Variants of an antibody against a Mucilaginibacter helix-turn-helix protein

The starting design is an antibody Fv whose heavy-chain and light-chain loops sit against helices and neighbouring loops of its target, a helix-turn-helix protein from Mucilaginibacter.

Target sequence: MSEETRKQQLILLGKHLEALRKRQDLSFRKMAQRCEIDASDIRRYENGEINMSFFTLLELAKGLDIPLKELMTF

Starting design: VH: EVQLVQSGAEVKKPGASVKVSCKASGYTFTDYAMHWVRQAPGQGLEWIGGIVPLLGITKYRQKFQGRVTMTADTSTSTVYMELSSLRSEDTAVYYCARPLEKSYYPGGYAAFGVWGQGTLVTVSS VL: DVQVTQSPSSLSASVGDRVTITCRSSQSLKFGRNINLLSWYLHKPGKAPQLLIYEASKRASGVPDRFSGSGSGTDFTLTISSLQPEDFATYYCMQERSAPITFGQGTKVEIK

Co-folded model of the target and the binder:
């Protein structure tokens, strides 16, 4: 997988994350209150800036109150 | 004003292919998935699949997998649906539909707030 | 696949009647804490479907107050409080919770 393809996947995942968060009317701060991820880091994940770990994905799913598999269906 | 304008009616023979276009206007094309839904005569609504124009990511209902191809042209804000190996049971009105809210997954999270006018595809001998 | 089933398949009613249509899903349609990913559409021959209700209970923009939706999980209801002449149509529920997106079989509302 090329570096360009990897970056495109991070952007798509980030936009999906943002859409799911906004669908629930959650601010970064409100979502961060539900999990162990700082609000500023949620913003960076949504912008595709970081290749997040599996445990980060679990915490994001916790913040959205959905199963991890639903975050990964993009 | 958000609008979806589809290509005109088509008459095809069994075994042929059809390509229906859906031109979008009035919104940021790459921020919304586009879905295709059909209705055969006397039947209900049936989802065919969806595409996310941002990266061309698609999801198809299993019964259409291998016969349907969806593409997006961001330069013209147009989505295409091509259905091959046509049969008489593919006779239907085909609609493009856009989710109410921004969406980046082609297989869900999508209440269809905007619809194209429909394209009748008739498959007959 | 998630199936959604409507009841009744058809009904006859007069202008002014209260109409109730149910939709049952084979799996829960809940998303997050309080959202149910079920929508209702009105469809007339020769016209595109029209979104009435999204997220089980939210009325789409421009949809009259006589349309309301309720329900959670697997059981959902569309109510038309006072049927109008333009409301004679076929109504569909649709789940958008998981692929493939699926519609109910439709409920035709006819003039008595």
């Amino acid at each position: 997988m090329s570096e360009e393809t990897r970056k495109q996947q991070l952007i798509l995942l980030g936009k999906h994350l943002e859409a799911l968060r906004k669908r629930q009317d959650l601010s970064f701060r409100k979502m961060a209150q539900r999990c162990e991820i700082d609000a500023s880091d949620i913003r960076r994940y949504e912008n595709g800036e970081i290749n997040m770990s599996f445990f980060t994905l679990l915490e994001l799913a916790k913040g959205l109150d959905i199963p991890l598999k639903e975050l990964m269906t993009f | 004003e958000v609008q979806l304008v589809q290509s005109g009616a088509e008459v095809k023979k069994p075994g042929a292919s059809v390509k229906v276009s859906c031109k979008a206007s009035g919104y940021t094309f790459t921020d919304y998935a586009m879905h295709w839904v059909r209705q055969a005569p006397g039947q209900g609504l049936e989802w065919i699949g969806g595409i996310v124009p941002l990266l061309g990511i698609t999801k198809y209902r299993q019964k259409f997998q291998g016969r349907v191809t969806m593409t997006a042209d961001t330069s013209t804000s147009t989505v295409y649906m091509e259905l091959s190996s046509l049969r008489s049971e593919d006779t239907a009105v085909y609609y493009c539909a856009r989710p109410l809210e921004k969406s980046y997954y082609p297989g869900g999270y999508a209440a269809f707030g905007v619809w194209g006018q429909g394209t009748l595809v008739t498959v007959s001998s | 696949d998630v199936q959604v089933t409507q009841s009744p398949s058809s009904l006859s009613a007069s202008v002014g009647d209260r109409v109730t249509i149910t939709c049952r899903s084979s799996q829960s349609l809940k998303f997050g804490r309080n959202i149910n990913l079920l929508s209702w559409y009105l469809h007339k021959p020769g016209k595109a479907p029209q979104l009435l209700i999204y997220e089980a209970s939210k009325r789409a923009s421009g949809v009259p107050d006589r349309f309301s939706g309720s329900g959670s999980g697997t059981d959902f209801t569309l109510t038309i409080s006072s049927l109008q002449p333009e409301d004679f149509a076929t109504y569909y529920c649709m789940q958008e919770r998981s692929a493939p997106i699926t519609f109910g079989q439709g409920t035709k509302v006819e003039i008595k």

Residues are numbered sequentially along each chain, without an antibody numbering scheme. Heavy-chain CDR-H3 lays Tyr104, Tyr105 and Tyr109 around target His16, while CDR-H2 rests two leucines nearer the start of that helix. Light-chain Phe31 lies against target Leu20 and its neighbours, and charged light-chain residues pair with target Arg23, Asp65 and Glu70. Every structure here, like every verdict on binding, comes from computation rather than measurement.

1. Problem: Light-chain Glu55, in CDR-L2, forms a salt bridge with target Arg23. Assume we put aspartate in place of Glu55. Is binding predicted to drop? Solution: No, it is predicted to rise, and this variant becomes the best design so far. Aspartate makes the same salt bridge with a side chain one carbon shorter, so the contacts alone do not explain the gain.

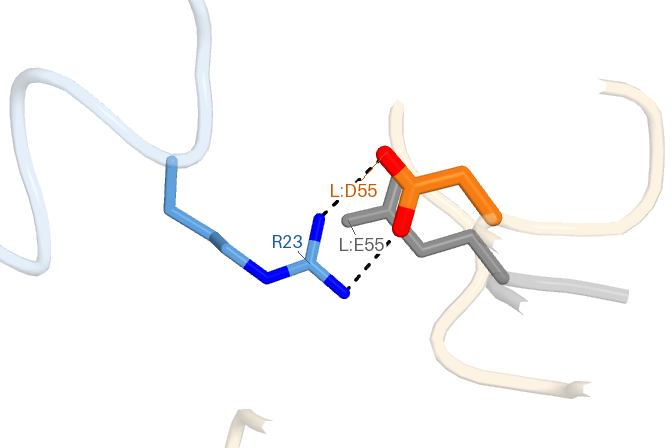
Aspartate (orange) in place of light-chain Glu55 (gray), with target Arg23 (blue). Dashes in these pictures mark polar contacts in a single prediction; the text counts only contacts that most of the models share.

2. Problem: Heavy-chain Tyr109 rests on target His16 and Leu20, and its backbone hydrogen-bonds to Arg23. Does the variant with leucine in place of Tyr109 retain less affinity than the best design so far? Solution: No, its predicted affinity is about the same, and tyrosine stays. The backbone bond survives, but the ring's contacts go. Light-chain Phe31 also leaves target Arg23 and Gln24, and light-chain Glu96 loses its salt bridge to Arg23. Apparently the interface can spare these contacts.

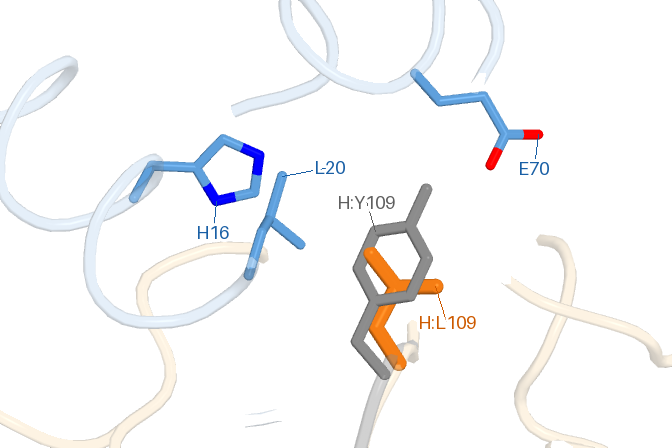
Leucine in place of heavy-chain Tyr109, with target His16, Leu20 and Glu70.

3. Problem: Heavy-chain Tyr104 lies across target Lys15, His16 and Ala19. Would a variant with phenylalanine in place of Tyr104 bind less well? Solution: No, it is expected to bind about as well, so we keep tyrosine. Phenylalanine covers the same residues and also reaches target Leu12, which suggests that the hydroxyl contributes little.

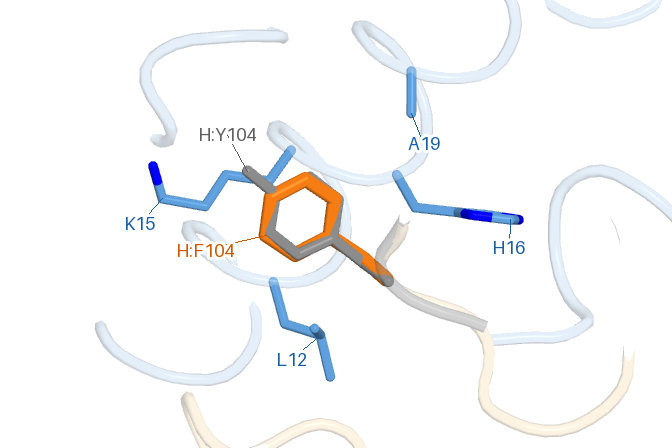
Phenylalanine in place of heavy-chain Tyr104, with target Leu12, Lys15, His16 and Ala19.

4. Problem: Light-chain Asp55 pairs its charge with target Arg23. Is serine in place of Asp55 an upgrade? Solution: No, the prediction is more of a sidegrade, and aspartate remains. Serine hydrogen-bonds to Arg23, and light-chain Leu37 now touches that arginine too. Together these may make up for the missing salt bridge.

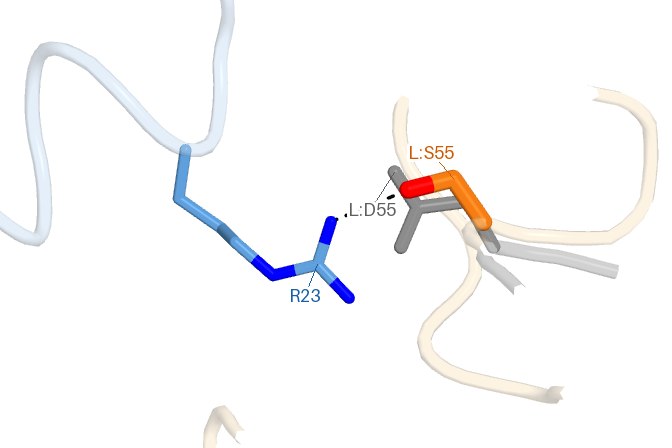
Serine in place of light-chain Asp55, with target Arg23.

5. Problem: Return to heavy-chain Tyr109, with its ring on target His16 and Leu20 and its backbone bonded to Arg23. Assume phenylalanine in place of Tyr109. Is binding predicted to drop? Solution: No, it is predicted to stay level, and the mutation is left behind. Phenylalanine keeps only the Leu20 contact, while heavy-chain Tyr105 picks up target Phe74. Taken with the leucine variant, this suggests that several large hydrophobic side chains can serve here.

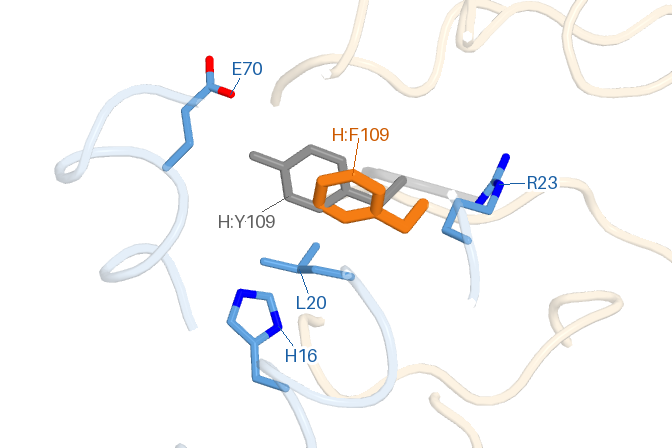
Phenylalanine in place of heavy-chain Tyr109, with target His16, Leu20, Arg23 and Glu70.

6. Problem: The ring of heavy-chain Tyr104 covers target Lys15, His16 and Ala19. Does the variant with leucine in place of Tyr104 retain less affinity? Solution: Yes, its computed affinity is far lower, and tyrosine stays. No reliable bound structure emerges, so we have no new contacts to read. Since phenylalanine is tolerated, a flat ring probably fits this helix surface in a way that branched leucine cannot.

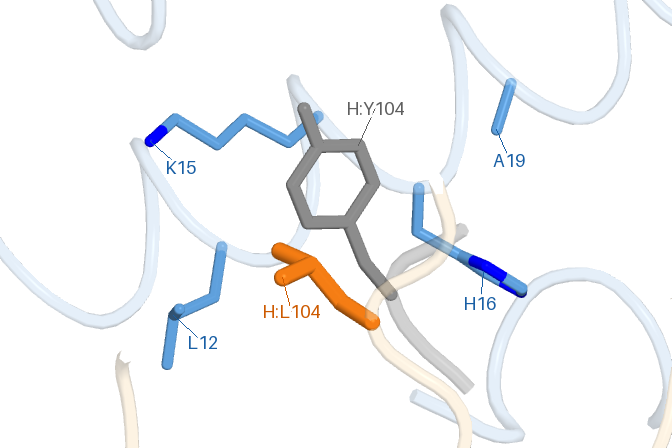
Leucine in place of heavy-chain Tyr104, with target Leu12, Lys15, His16 and Ala19.

7. Problem: Consider again the salt bridge from light-chain Asp55 to target Arg23. Would a variant with glutamine in place of Asp55 bind less well? Solution: No, it is modelled to bind about as well, and we keep aspartate. Glutamine only grazes Arg23, and light-chain Phe31 and Glu96 lose their hold on it. However, heavy-chain Glu101 now rests against the arginine and the backbone of heavy-chain Lys102 hydrogen-bonds to it, so Arg23 seems able to trade partners.

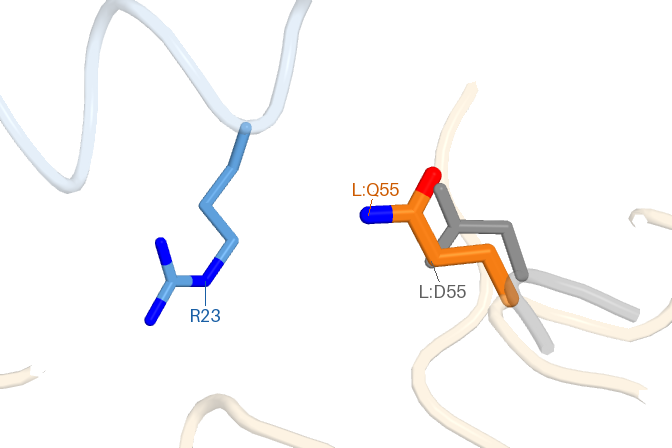
Glutamine in place of light-chain Asp55, with target Arg23.

8. Problem: Light-chain Glu96, in CDR-L3, also forms a salt bridge with target Arg23. Is arginine in place of Glu96 an upgrade? Solution: No, it is a large predicted downgrade and is discarded. The antibody cannot be placed on the target with confidence. Earlier variants lose this bridge at little cost, so the likelier trouble is a bulky positive side chain beside positive Arg23.

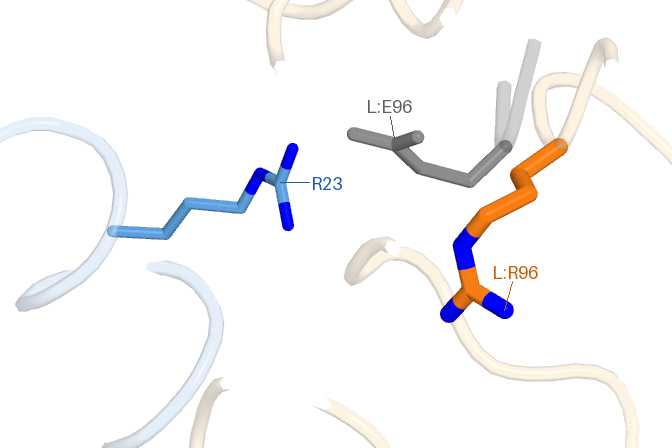
Arginine in place of light-chain Glu96, with target Arg23.

9. Problem: Assume aspartate in place of heavy-chain Tyr104, the residue spanning target Lys15, His16 and Ala19. Is binding predicted to drop? Solution: Yes, it is predicted to drop sharply, and tyrosine is retained. The modelled complex is too uncertain to interpret. An acid could in principle pair with Lys15, but a short, charged side chain presumably cannot replace the ring's broad surface.

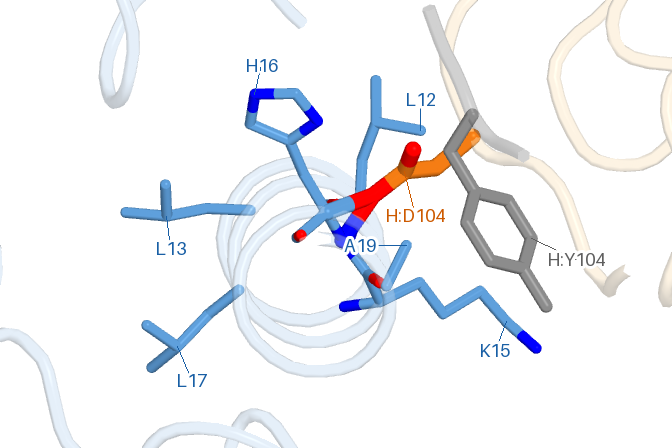
Aspartate in place of heavy-chain Tyr104, with target residues including Leu12, Lys15, His16 and Ala19.

10. Problem: Heavy-chain Glu101, in CDR-H3, only brushes target Arg23. Does the variant with aspartate in place of Glu101 retain less affinity? Solution: No, it is predicted to retain about the same, and it is not adopted. Aspartate also makes only glancing contact, so probably neither acid does much for the arginine.

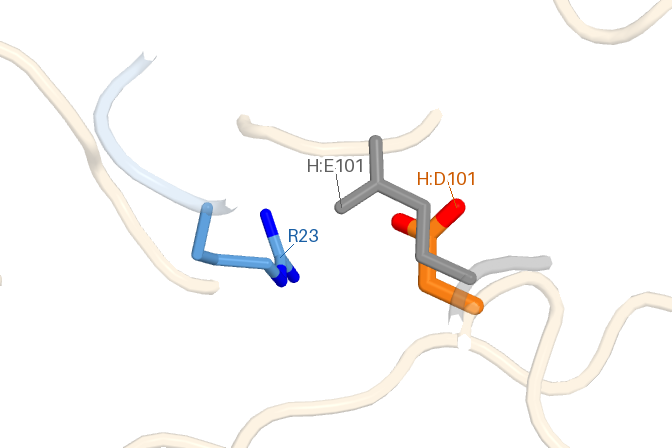
Aspartate in place of heavy-chain Glu101, with target Arg23.

11. Problem: Light-chain Phe31, in CDR-L1, nestles among target Leu20, Arg23, Gln24 and Ile66. Would a variant with threonine in place of Phe31 bind less well? Solution: Yes, it is expected to bind far less well, so phenylalanine stays. No trustworthy arrangement of the complex results. Threonine is likely too small and polar to cover the hydrophobic patch formed by Leu20 and Ile66.

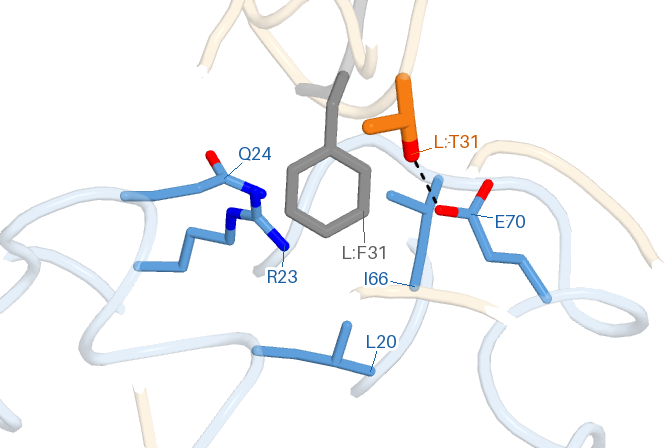
Threonine in place of light-chain Phe31, with target Leu20, Arg23, Gln24, Ile66 and Glu70.

12. Problem: Heavy-chain Glu101 sits just within reach of target Arg23. Is histidine in place of Glu101 an upgrade? Solution: Yes, it is a predicted upgrade, and it joins light-chain Asp55 in the best design so far. Histidine settles against Arg23, although heavy-chain Leu55 leaves target Gln8 and heavy-chain Tyr109 leaves target His16. Its ring may offer the arginine's flat end a better surface than either acid does.

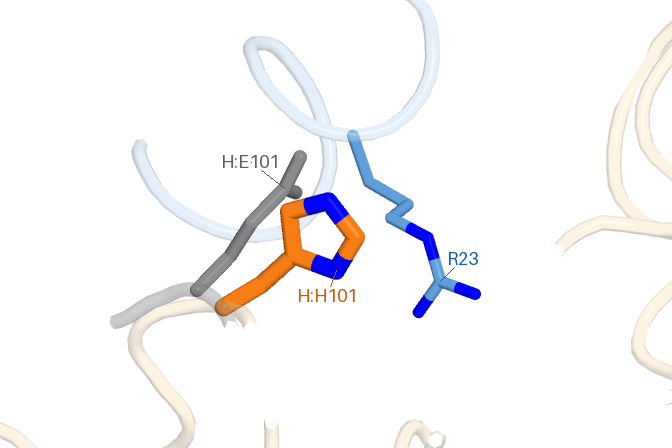
Histidine in place of heavy-chain Glu101, with target Arg23.

13. Problem: Heavy-chain Leu55, in CDR-H2, leans on target Leu12. Assume glycine in place of Leu55. Is binding predicted to drop? Solution: No, it is predicted to rise, and glycine is carried forward. It scarcely reaches Leu12, while heavy-chain Tyr105 gains contact with target His16. Light-chain Arg33 and Ile35 stop resting on target Asp65 and Gln24, respectively, and light-chain Lys58 loses a salt bridge to target Asp25. These shifts do not readily explain the gain; perhaps a small, flexible residue lets the loop sit more comfortably.

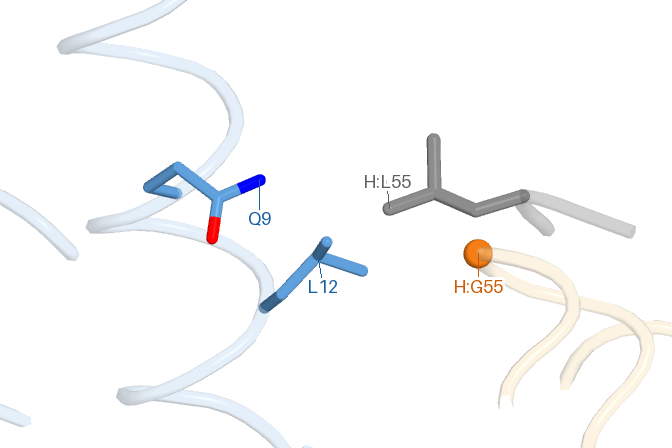
Glycine in place of heavy-chain Leu55, with target Gln9 and Leu12.

14. Problem: Heavy-chain Gly55 now has only faint contact with target Leu12. Does the variant with tyrosine in place of Gly55 retain less affinity than the best design so far? Solution: Yes, it is computed to retain less, and glycine stays. Tyrosine lies against target Gln8 and Leu12, and light-chain Arg33 and Ile35 return to target Asp65 and Gln24. With both leucine and tyrosine trailing glycine, bulk or stiffness here may cost more than added contacts repay.

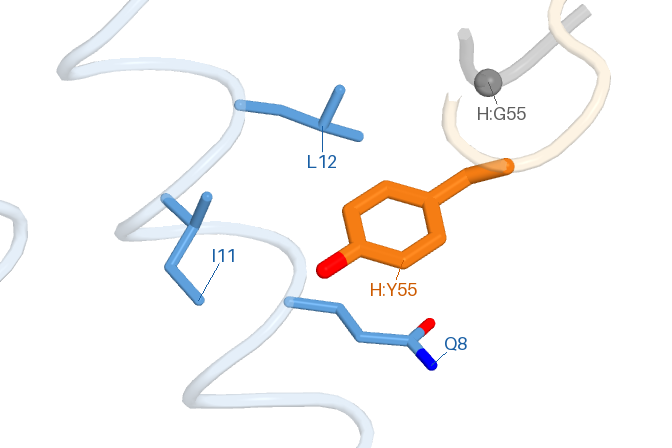
Tyrosine in place of heavy-chain Gly55, with target Gln8, Ile11 and Leu12.

15. Problem: Light-chain Phe31 still meets target Leu20, Arg23, Gln24 and Ile66. Would a variant with tyrosine in place of Phe31 bind less well? Solution: No, it is predicted to bind about as well, and phenylalanine remains. Tyrosine preserves those contacts and adds a hydrogen bond to the backbone of Leu20. That bond may merely repay the cost of taking the hydroxyl out of water.

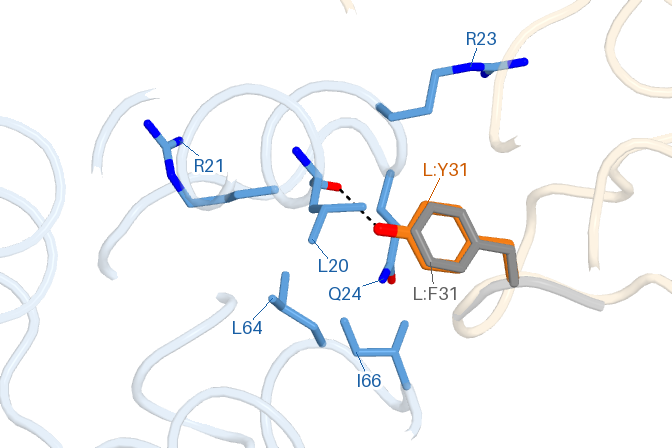
Tyrosine in place of light-chain Phe31, with target residues including Leu20, Arg23, Gln24 and Ile66.

The best design overall has aspartate in place of light-chain Glu55, histidine in place of heavy-chain Glu101 and glycine in place of heavy-chain Leu55. It is predicted to bind far better than the start, with moderate confidence in the modelled interface.

Final design: VH: EVQLVQSGAEVKKPGASVKVSCKASGYTFTDYAMHWVRQAPGQGLEWIGGIVPLGGITKYRQKFQGRVTMTADTSTSTVYMELSSLRSEDTAVYYCARPLHKSYYPGGYAAFGVWGQGTLVTVSS VL: DVQVTQSPSSLSASVGDRVTITCRSSQSLKFGRNINLLSWYLHKPGKAPQLLIYDASKRASGVPDRFSGSGSGTDFTLTISSLQPEDFATYYCMQERSAPITFGQGTKVEIK

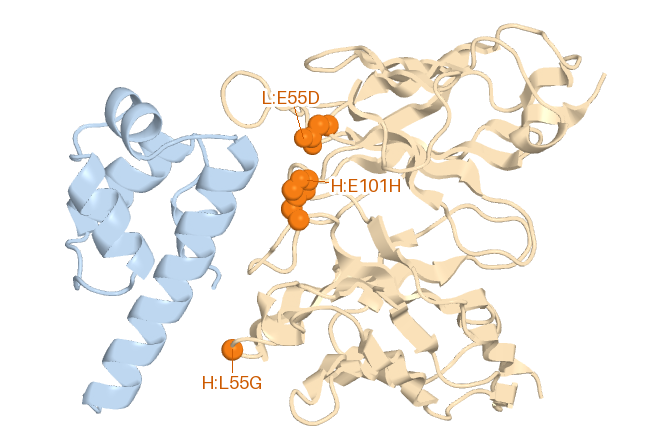
The final complex, with the target pale blue, the antibody pale orange and the side chains that differ from the start as orange spheres.

What, then, does this target want from a binder? The predictions favor aromatic rings at heavy-chain position 104, over target Lys15, His16 and Ala19, and at light-chain position 31, against target Leu20, Arg23, Gln24 and Ile66. Phenylalanine or tyrosine serves at either. Around target Arg23 they favor histidine at heavy-chain 101 and aspartate over glutamate at light-chain 55, where serine and glutamine do about as well as aspartate. Heavy-chain 55 fares best as glycine, while heavy-chain 109 accepts tyrosine, phenylalanine or leucine. Heavy-chain Leu54, Ile57 and Tyr105 and light-chain Arg97 complete the interface, but their preferences are untested.

The predictions argue against leucine or aspartate at heavy-chain 104, threonine at light-chain 31, arginine at light-chain 96 and bulk at heavy-chain 55. They favor keeping those two rings and giving target Arg23 compatible neighbours over simply adding contacts.